A minibinder against a Thermotoga IrrE-like protein

The target was an IrrE N-terminal-like domain-containing protein from Thermotoga, or possibly one domain of it.

Target sequence: MINLELGKDFLDRFTKVCEFLRVEPSLDVVVFECESLEEFHEITGMPYHTGGVYHEGVIYTQPLDVLRRKNSLEATILHELLHHVLEMYFDLPRWMEEGVVLAVLGVKPEEVFGYHRDCLLRFMEKVRYEEIPDLVDRYRRSSVERR

Starting binder, 71 residues: KIKSYLQFDSEEDKEVYKEFIKLVENEPSPEETIKKLESLIKKLSKKEPKARRIFEKLLQILKYRLKRKQQ

The two are predicted to dock like this:
């Protein structure tokens, strides 16, 4: 039985990214561990190489044992948690939201493939890292305080 | 497994959440667990609409798991 605990280093990294994005950190989510890769695919529609997905307050993950063996557990949770925060404050185009998440985490194009890689490459062609906070702020929701 | 980081303003809602998670993690009978979870969702106050929607979604997933095992 694997217990998911968010350590201090994780929370510090998450907080620093939120400061960069000029948003308040939020952990107001549920993490749901699917029983198998098949269940994850069936519930989320995502391919087997995707470790997690965020949707409306829930982070769905592949079995945590699988993510831990891939050394991707904390990276997966952080990725989806950033979707949570961005969706609280901003109404971004989907490709742009994905690009922001990958860019602020320092992911390189050669480390991803498919849709994620296309989003990151498209994002990097248009946006310098230092421009990200001003960019996302253009999409700030008018009713963000209720999240 | 479910790990919830949801924030609650009232102690009553926090206790409903604790019981919800405990049942999901410890109950061996899916049908009885589903009935108890449905009752707990009804106990959530109206001021927690996000928590209610999330728990209802989790409940639907557990119902799906029950139907898969019966096939």
């Amino acid at each position: 039985m694997i217990n998911l605990e968010l350590g201090k280093d994780f929370l510090d990294r998450f907080t620093k990214v939120c400061e960069f994005l000029r948003v308040e950190p939020s952990l107001d989510v549920v993490v749901f561990e699917c029983e198998s890769l098949e269940e994850f695919h069936e519930i989320t529609g995502m391919p087997y190489h995707t470790g997690g997905v965020y949707h409306e307050g829930v982070i769905y993950t592949q079995p945590l044992d699988v993510l831990r063996r891939k050394n991707s557990l904390e990276a997966t949770i952080l990725h989806e948690l950033l979707h949570h925060v961005l969706e609280m404050y901003f109404d971004l185009p989907r490709w742009m939201e994905e690009g922001v998440v990958l860019a602020v985490l320092g992911v390189k194009p050669e480390e991803v493939f498919g849709y994620h890689r296309d989003c990151l490459l498209r994002f990097m062609e248009k946006v310098r890292y230092e421009e990200i906070p001003d960019l996302v702020d253009r999409y700030r929701r008018s009713s963000v305080e209720r999240r | 497994k479910i790990k919830s980081y949801l924030q609650f303003d009232s102690e009553e809602d926090k206790e409903v959440y604790k019981e919800f998670i405990k049942l999901v993690e410890n109950e061996p009978s899916p049908e009885e667990t589903i009935k108890k979870l449905e009752s707990l969702i009804k106990k959530l106050s109206k001021k927690e609409p996000k928590a209610r929607r999330i728990f209802e979604k989790l409940l639907q997933i557990l119902k799906y798991r029950l139907k898969r095992k019966q096939q």

The site centred on the target's strand from Val30 to Glu33, with Asp28 on one side and an acidic stretch bearing Glu35, Glu39 and Glu42 on the other. The binder paired its first strand with that strand and laid its third helix across the target's Val30, Phe32 and Ile43. All structures and outcomes here were computed, and none was confirmed by experiment.

Each mutant was made from the running best, initially the starting binder. Mutated residues are the binder's, and the partners they touch are the target's.

(1) K57F replaced a third-helix lysine that only grazed Tyr60. The mutant was predicted to be a worse binder than the running best. It could not be placed reliably on the target, so no contacts explained the loss.

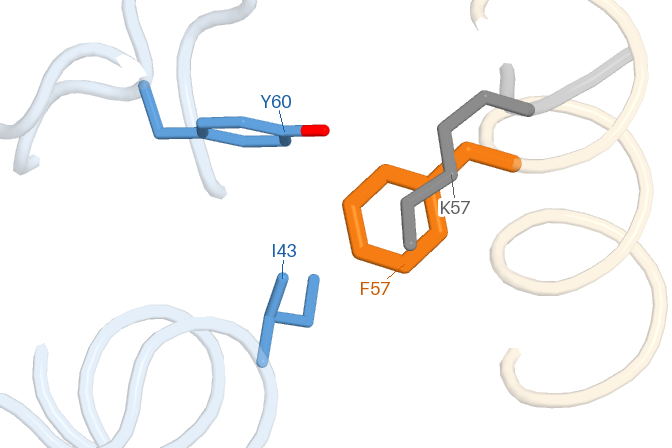
K57F near the target's Ile43 and Tyr60, with the old side chain gray, the new one orange and target residues blue. Here and below, any dashes link polar atoms that lie close in one sampled model; the text goes by what most predictions agree on, which may be fewer bonds.

(2) K50R and I61L altered the third helix, where Lys50 made a salt bridge and hydrogen bond with Asp28, and Ile61 rested against Phe32 and Ile43. Predicted binding moved sharply upward, and both mutations were carried forward. Arg50 kept Asp28 and reached Arg146 and Arg147, hydrogen bonding to the former's backbone, while Leu61 added Tyr60. Arginine's broad, donor-rich tip and leucine's different branching may each have helped, but neither was tested alone.

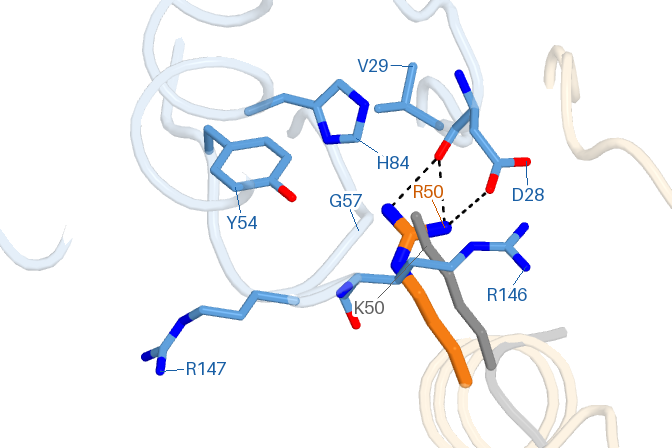
K50R among the target's Asp28, Arg146 and Arg147.

(3) R53D and R65N removed two helix arginines: Arg53 paired with Glu56, while Arg65 lay on Phe32, bonded to the Glu33 backbone and bridged to Glu35 and Glu39. The pair appeared severely detrimental to predicted binding. No dependable complex emerged. Losing positive charge opposite acidic residues was a plausible cause, though the blame could not be divided.

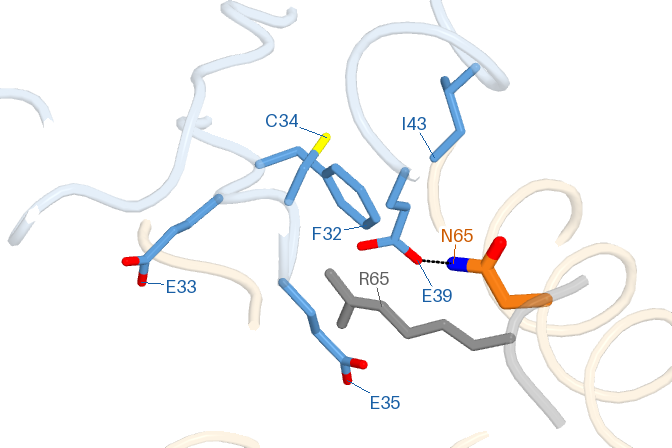
R65N beside the target's Phe32, Glu33, Glu35 and Glu39.

(4) K3Y and R53V replaced Lys3, whose backbone paired with Val31, and Arg53, the partner of Glu56. The mutant showed essentially unchanged predicted binding and was set aside. Tyr3 kept the pairing and nestled against Asn3, Leu4, Val31 and Leu64, whereas Val53 scarcely reached Glu56. Either the new packing offset the lost salt bridge, or neither mattered much.

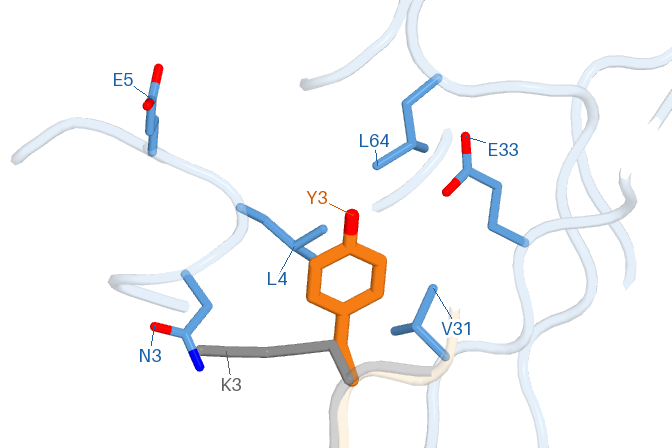
K3Y with the target's Asn3, Leu4, Val31 and Leu64.

(5) L62Y changed a helix leucine that had no consistent contact with the target. The mutant was predicted to be a far better binder and became the running best. Tyr62 reached Phe32, suggesting that a larger aromatic side chain covered that ring better. Other shifts may have contributed: the binder's Leu6 gained backbone pairing with Val29 and its Asp9 bridged to Arg146, although its Ile2 left Phe32.

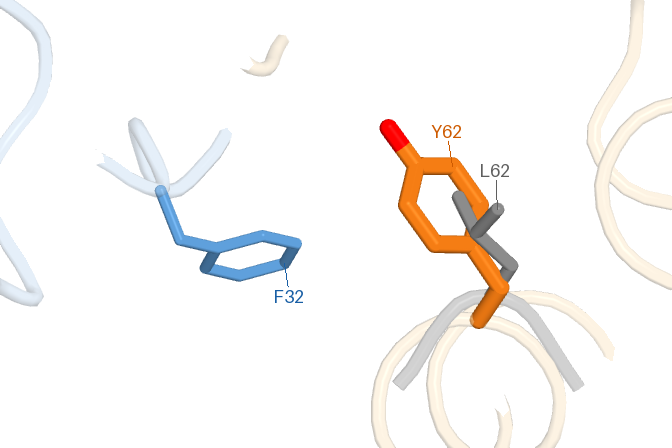
L62Y next to the target's Phe32.

(6) K3I and R65H replaced Lys3, which touched Leu4 and paired with Val31, and Arg65, which spanned Phe32, Glu33, Glu35 and Glu39. Modelled binding moved steeply downward. Ile3 preserved the strand pairing, but His65 held only Glu35, without a salt bridge. Histidine was probably too short and too weakly charged for the position, though Ile3 may have shared the cost.

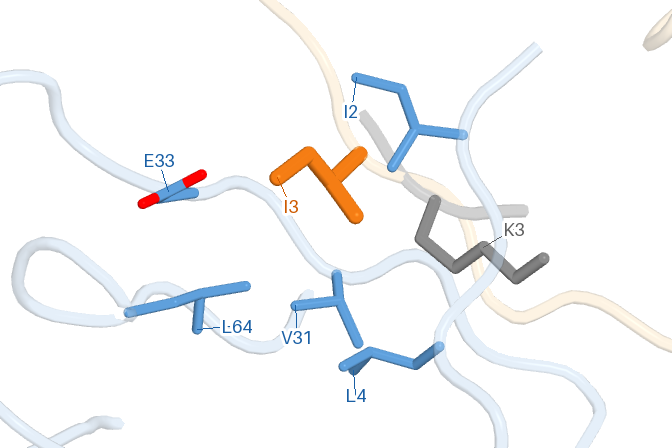
K3I near the target's Ile2, Leu4 and Val31.

(7) K3L alone replaced the same strand lysine, beside Leu4 and Val31. It appeared inconsequential for predicted binding and was not kept. Leu3 retained the backbone bond and added packing against Asn3 and Val31, so extra hydrophobic contact here seemed insufficient by itself.

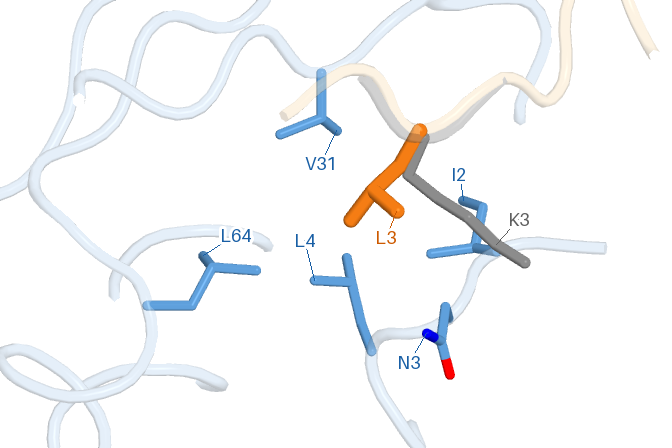
K3L beside the target's Asn3, Leu4 and Val31.

(8) Y5F removed the hydroxyl from a loop tyrosine that lay against the target's Leu6 and Leu27 and paired with the Val29 backbone. The mutant showed about the same computed binding, and the running best stood. Phe5 kept Leu27 and the backbone bond, suggesting that the hydroxyl was dispensable.

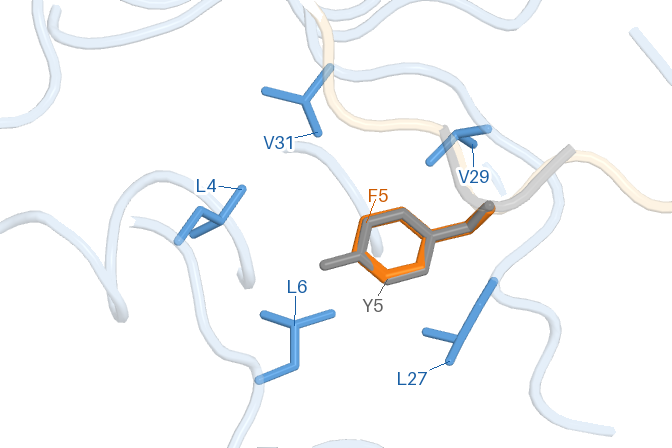
Y5F among the target's Leu6, Leu27 and Val29.

(9) R65Y changed only the arginine that covered Phe32 and bridged to Glu35 and Glu39. The mutant was predicted to be a far worse binder. Its position on the target was uncertain, but a neutral ring could not have supplied those salt bridges. Together with the asparagine and histidine mutants, this pointed to a need for a long, positive side chain.

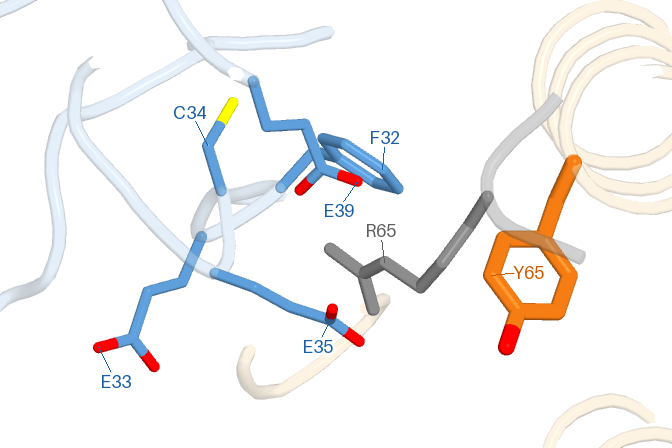
R65Y with the target's Phe32, Glu35 and Glu39.

(10) R53I replaced an arginine that by then only brushed Arg146 and Arg147. Predicted binding moved neither up nor down appreciably, and arginine stayed. Ile53 made only glancing contact with Glu56, while contacts elsewhere came and went. As with valine, the result suggested a peripheral position.

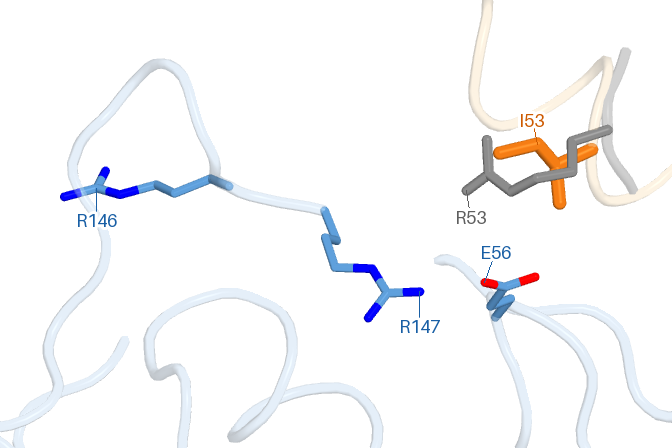
R53I near the target's Glu56, Arg146 and Arg147.

(11) K1E, L58K and R68E came together. Lys1 had paired with the Glu33 backbone, Leu58 had rested on Val30, and Arg68 had bridged to Glu39 and Glu42. The combination appeared highly detrimental to modelled binding, and no trustworthy arrangement was found. Acids facing acids and a charge on a hydrophobic patch were both plausible causes, but could not be separated.

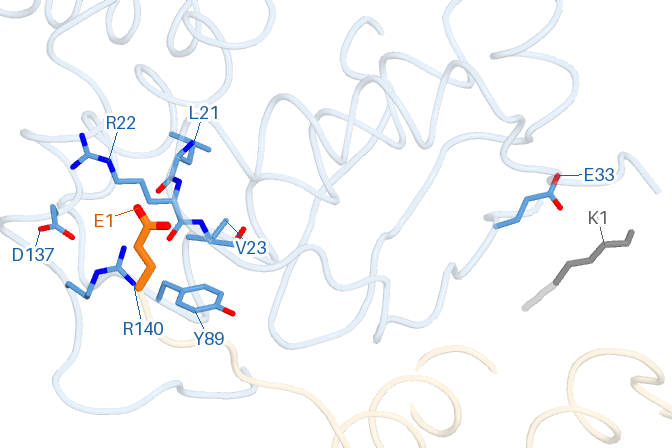
K1E, with the mutant laid onto the earlier design's pose, and target residues including Arg22, Glu33 and Arg140.

(12) K57R exchanged a lysine that now leaned on Val58. The mutant showed practically unchanged predicted binding and was not adopted. Arg57 merely skimmed His55 and Tyr60. Given the loss with phenylalanine, a flexible, positive side chain seemed to suit this position.

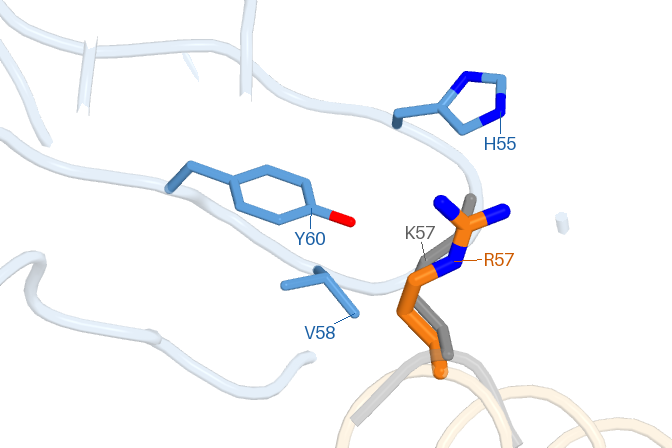
K57R beside the target's His55, Val58 and Tyr60.

(13) K3R, Y5F and L58A altered Lys3 against Leu4, Tyr5 against the target's Leu6 and Leu27, and Leu58 against Val30. The mutant was predicted to be a much worse binder. Arg3 kept only its backbone bond, Phe5 packed more widely, and Ala58 still touched Val30, while the binder's Leu6 lost its backbone pairing and its Asp9 lost Arg146. Since Y5F alone had been neutral, suspicion fell on thinner packing at position 58, on Arg3, or on the combination.

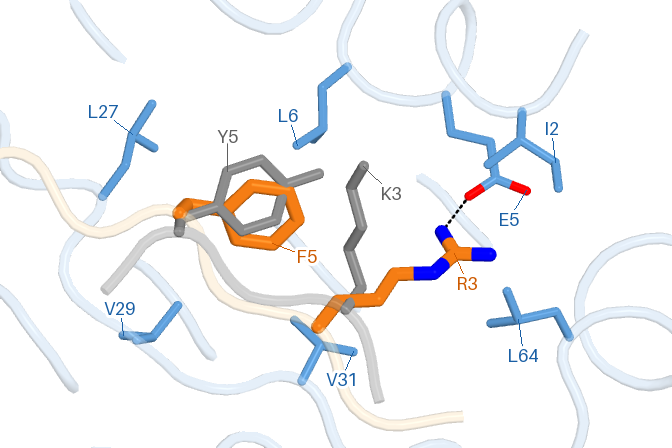
Y5F and K3R with the target's Leu6, Leu27, Val29 and Val31.

(14) K1A trimmed the first residue, whose backbone bonded to Glu33. Computed binding stayed about level, and lysine was retained. Ala1 made the same bond, which presumably needed no help from the side chain.

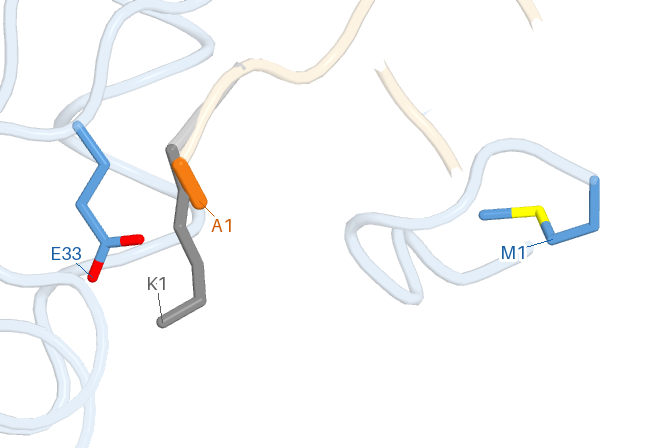
K1A near the target's Met1 and Glu33.

(15) K3Y, Y5F and L61A changed Lys3 and Tyr5, paired with Val31 and Val29 respectively, and Leu61, which touched Phe32, Ile43 and Tyr60. The set appeared beneficial to predicted binding and became the running best. Tyr3 spread over Asn3, Leu4, Val31 and Leu64 and hydrogen bonded to Glu33, while Phe5 met Met1, Leu4 and Leu27. Ala61 kept only Phe32, which the binder's Leu58 now also reached. K3Y and Y5F had each featured in a neutral mutant, so the rings may have cooperated, or alanine may have let the helix settle differently.

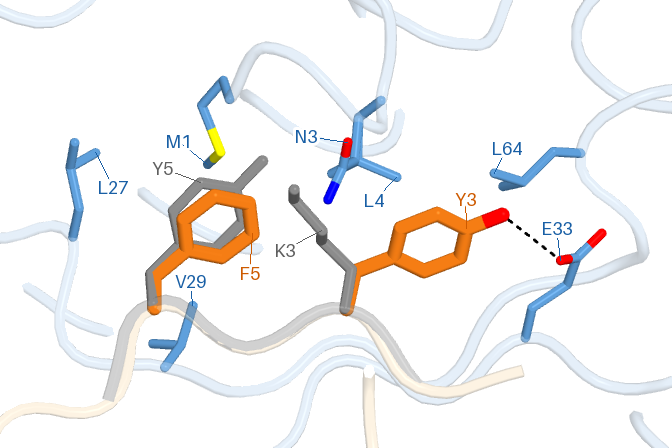
K3Y and Y5F among the target's Met1, Leu4, Leu27, Glu33 and Leu64.

(16) S4W and R50H replaced a strand serine that hardly met Val29 and Val30, and the arginine holding Asp28 and Arg147. The mutant showed poorer predicted binding. Trp4 gained no real contact, and His50 kept the hydrogen bond to Asp28 but lost the salt bridge and Arg147. The binder's Tyr3 also let go of Glu33. Reduced charge and reach at position 50 was a likely cause, though tryptophan's bulk could not be excluded.

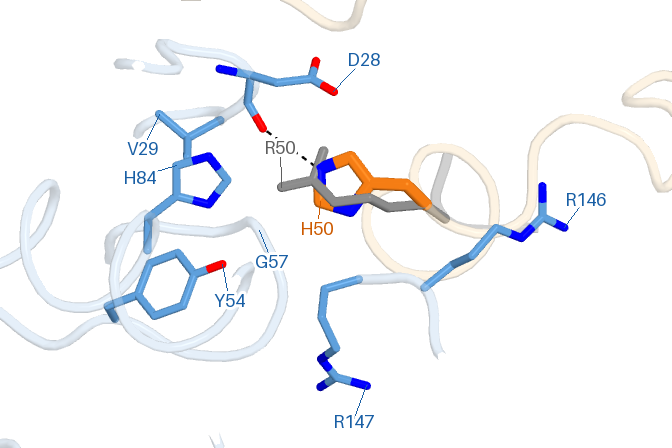
R50H beside the target's Asp28, Arg146 and Arg147.

(17) F5Y restored the hydroxyl to the ring lying against Met1, Leu4 and Leu27. The mutant was predicted to be about as good a binder as the running best, which stayed in place. Tyr5 traded Met1 for Asn3 and hydrogen bonded to the Leu4 backbone, again suggesting that either ring served.

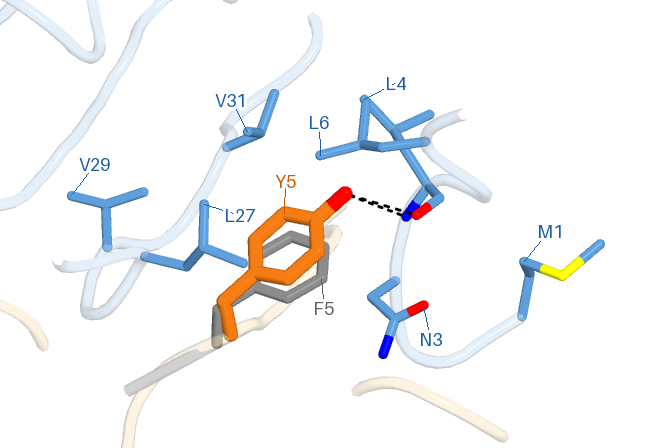
F5Y with the target's Met1, Asn3, Leu4 and Leu27.

The overall best was mutant 15, which differed from the start by K3Y, Y5F, K50R, I61A and L62Y. It was predicted to bind far better than the starting binder, with a confidently modelled interface.

Final sequence: KIYSFLQFDSEEDKEVYKEFIKLVENEPSPEETIKKLESLIKKLSKKEPRARRIFEKLLQAYKYRLKRKQQ

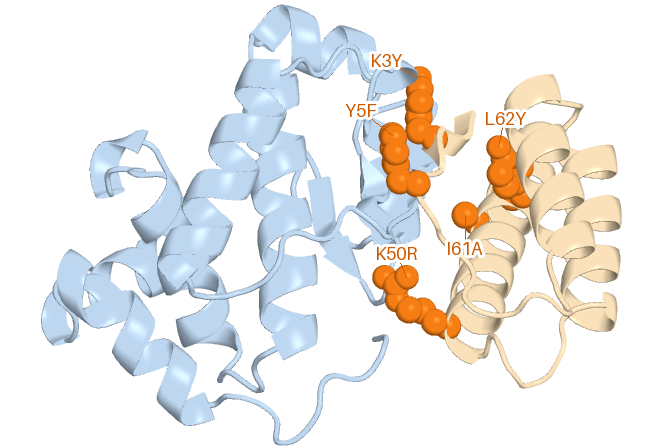
The whole final complex, with the target pale blue, the binder pale orange and side chains that differ from the start as orange spheres.

The predictions favored a binder whose backbone at positions 1, 3, 5 and 6 paired with the target's Glu33, Val31 and Val29. Side chains there had some latitude: position 1 accepted alanine, position 5 took either phenylalanine or tyrosine, and the benefit with Tyr3 came only in combination. Over the target's Val30 and Phe32, they favored a hydrophobic helix face comprising the binder's Ile54, Leu58 and especially Tyr62, with alanine sufficient at 61.

Around that face, they favored long, positive side chains: the binder's Arg65 toward Glu35 and Glu39 and, on less direct evidence, its Arg50 toward Asp28 and Arg68 toward Glu42. They argued most clearly against replacing Arg65 or putting phenylalanine at 57, and more tentatively against shrinking or charging Leu58 or setting acidic residues opposite the target's glutamates.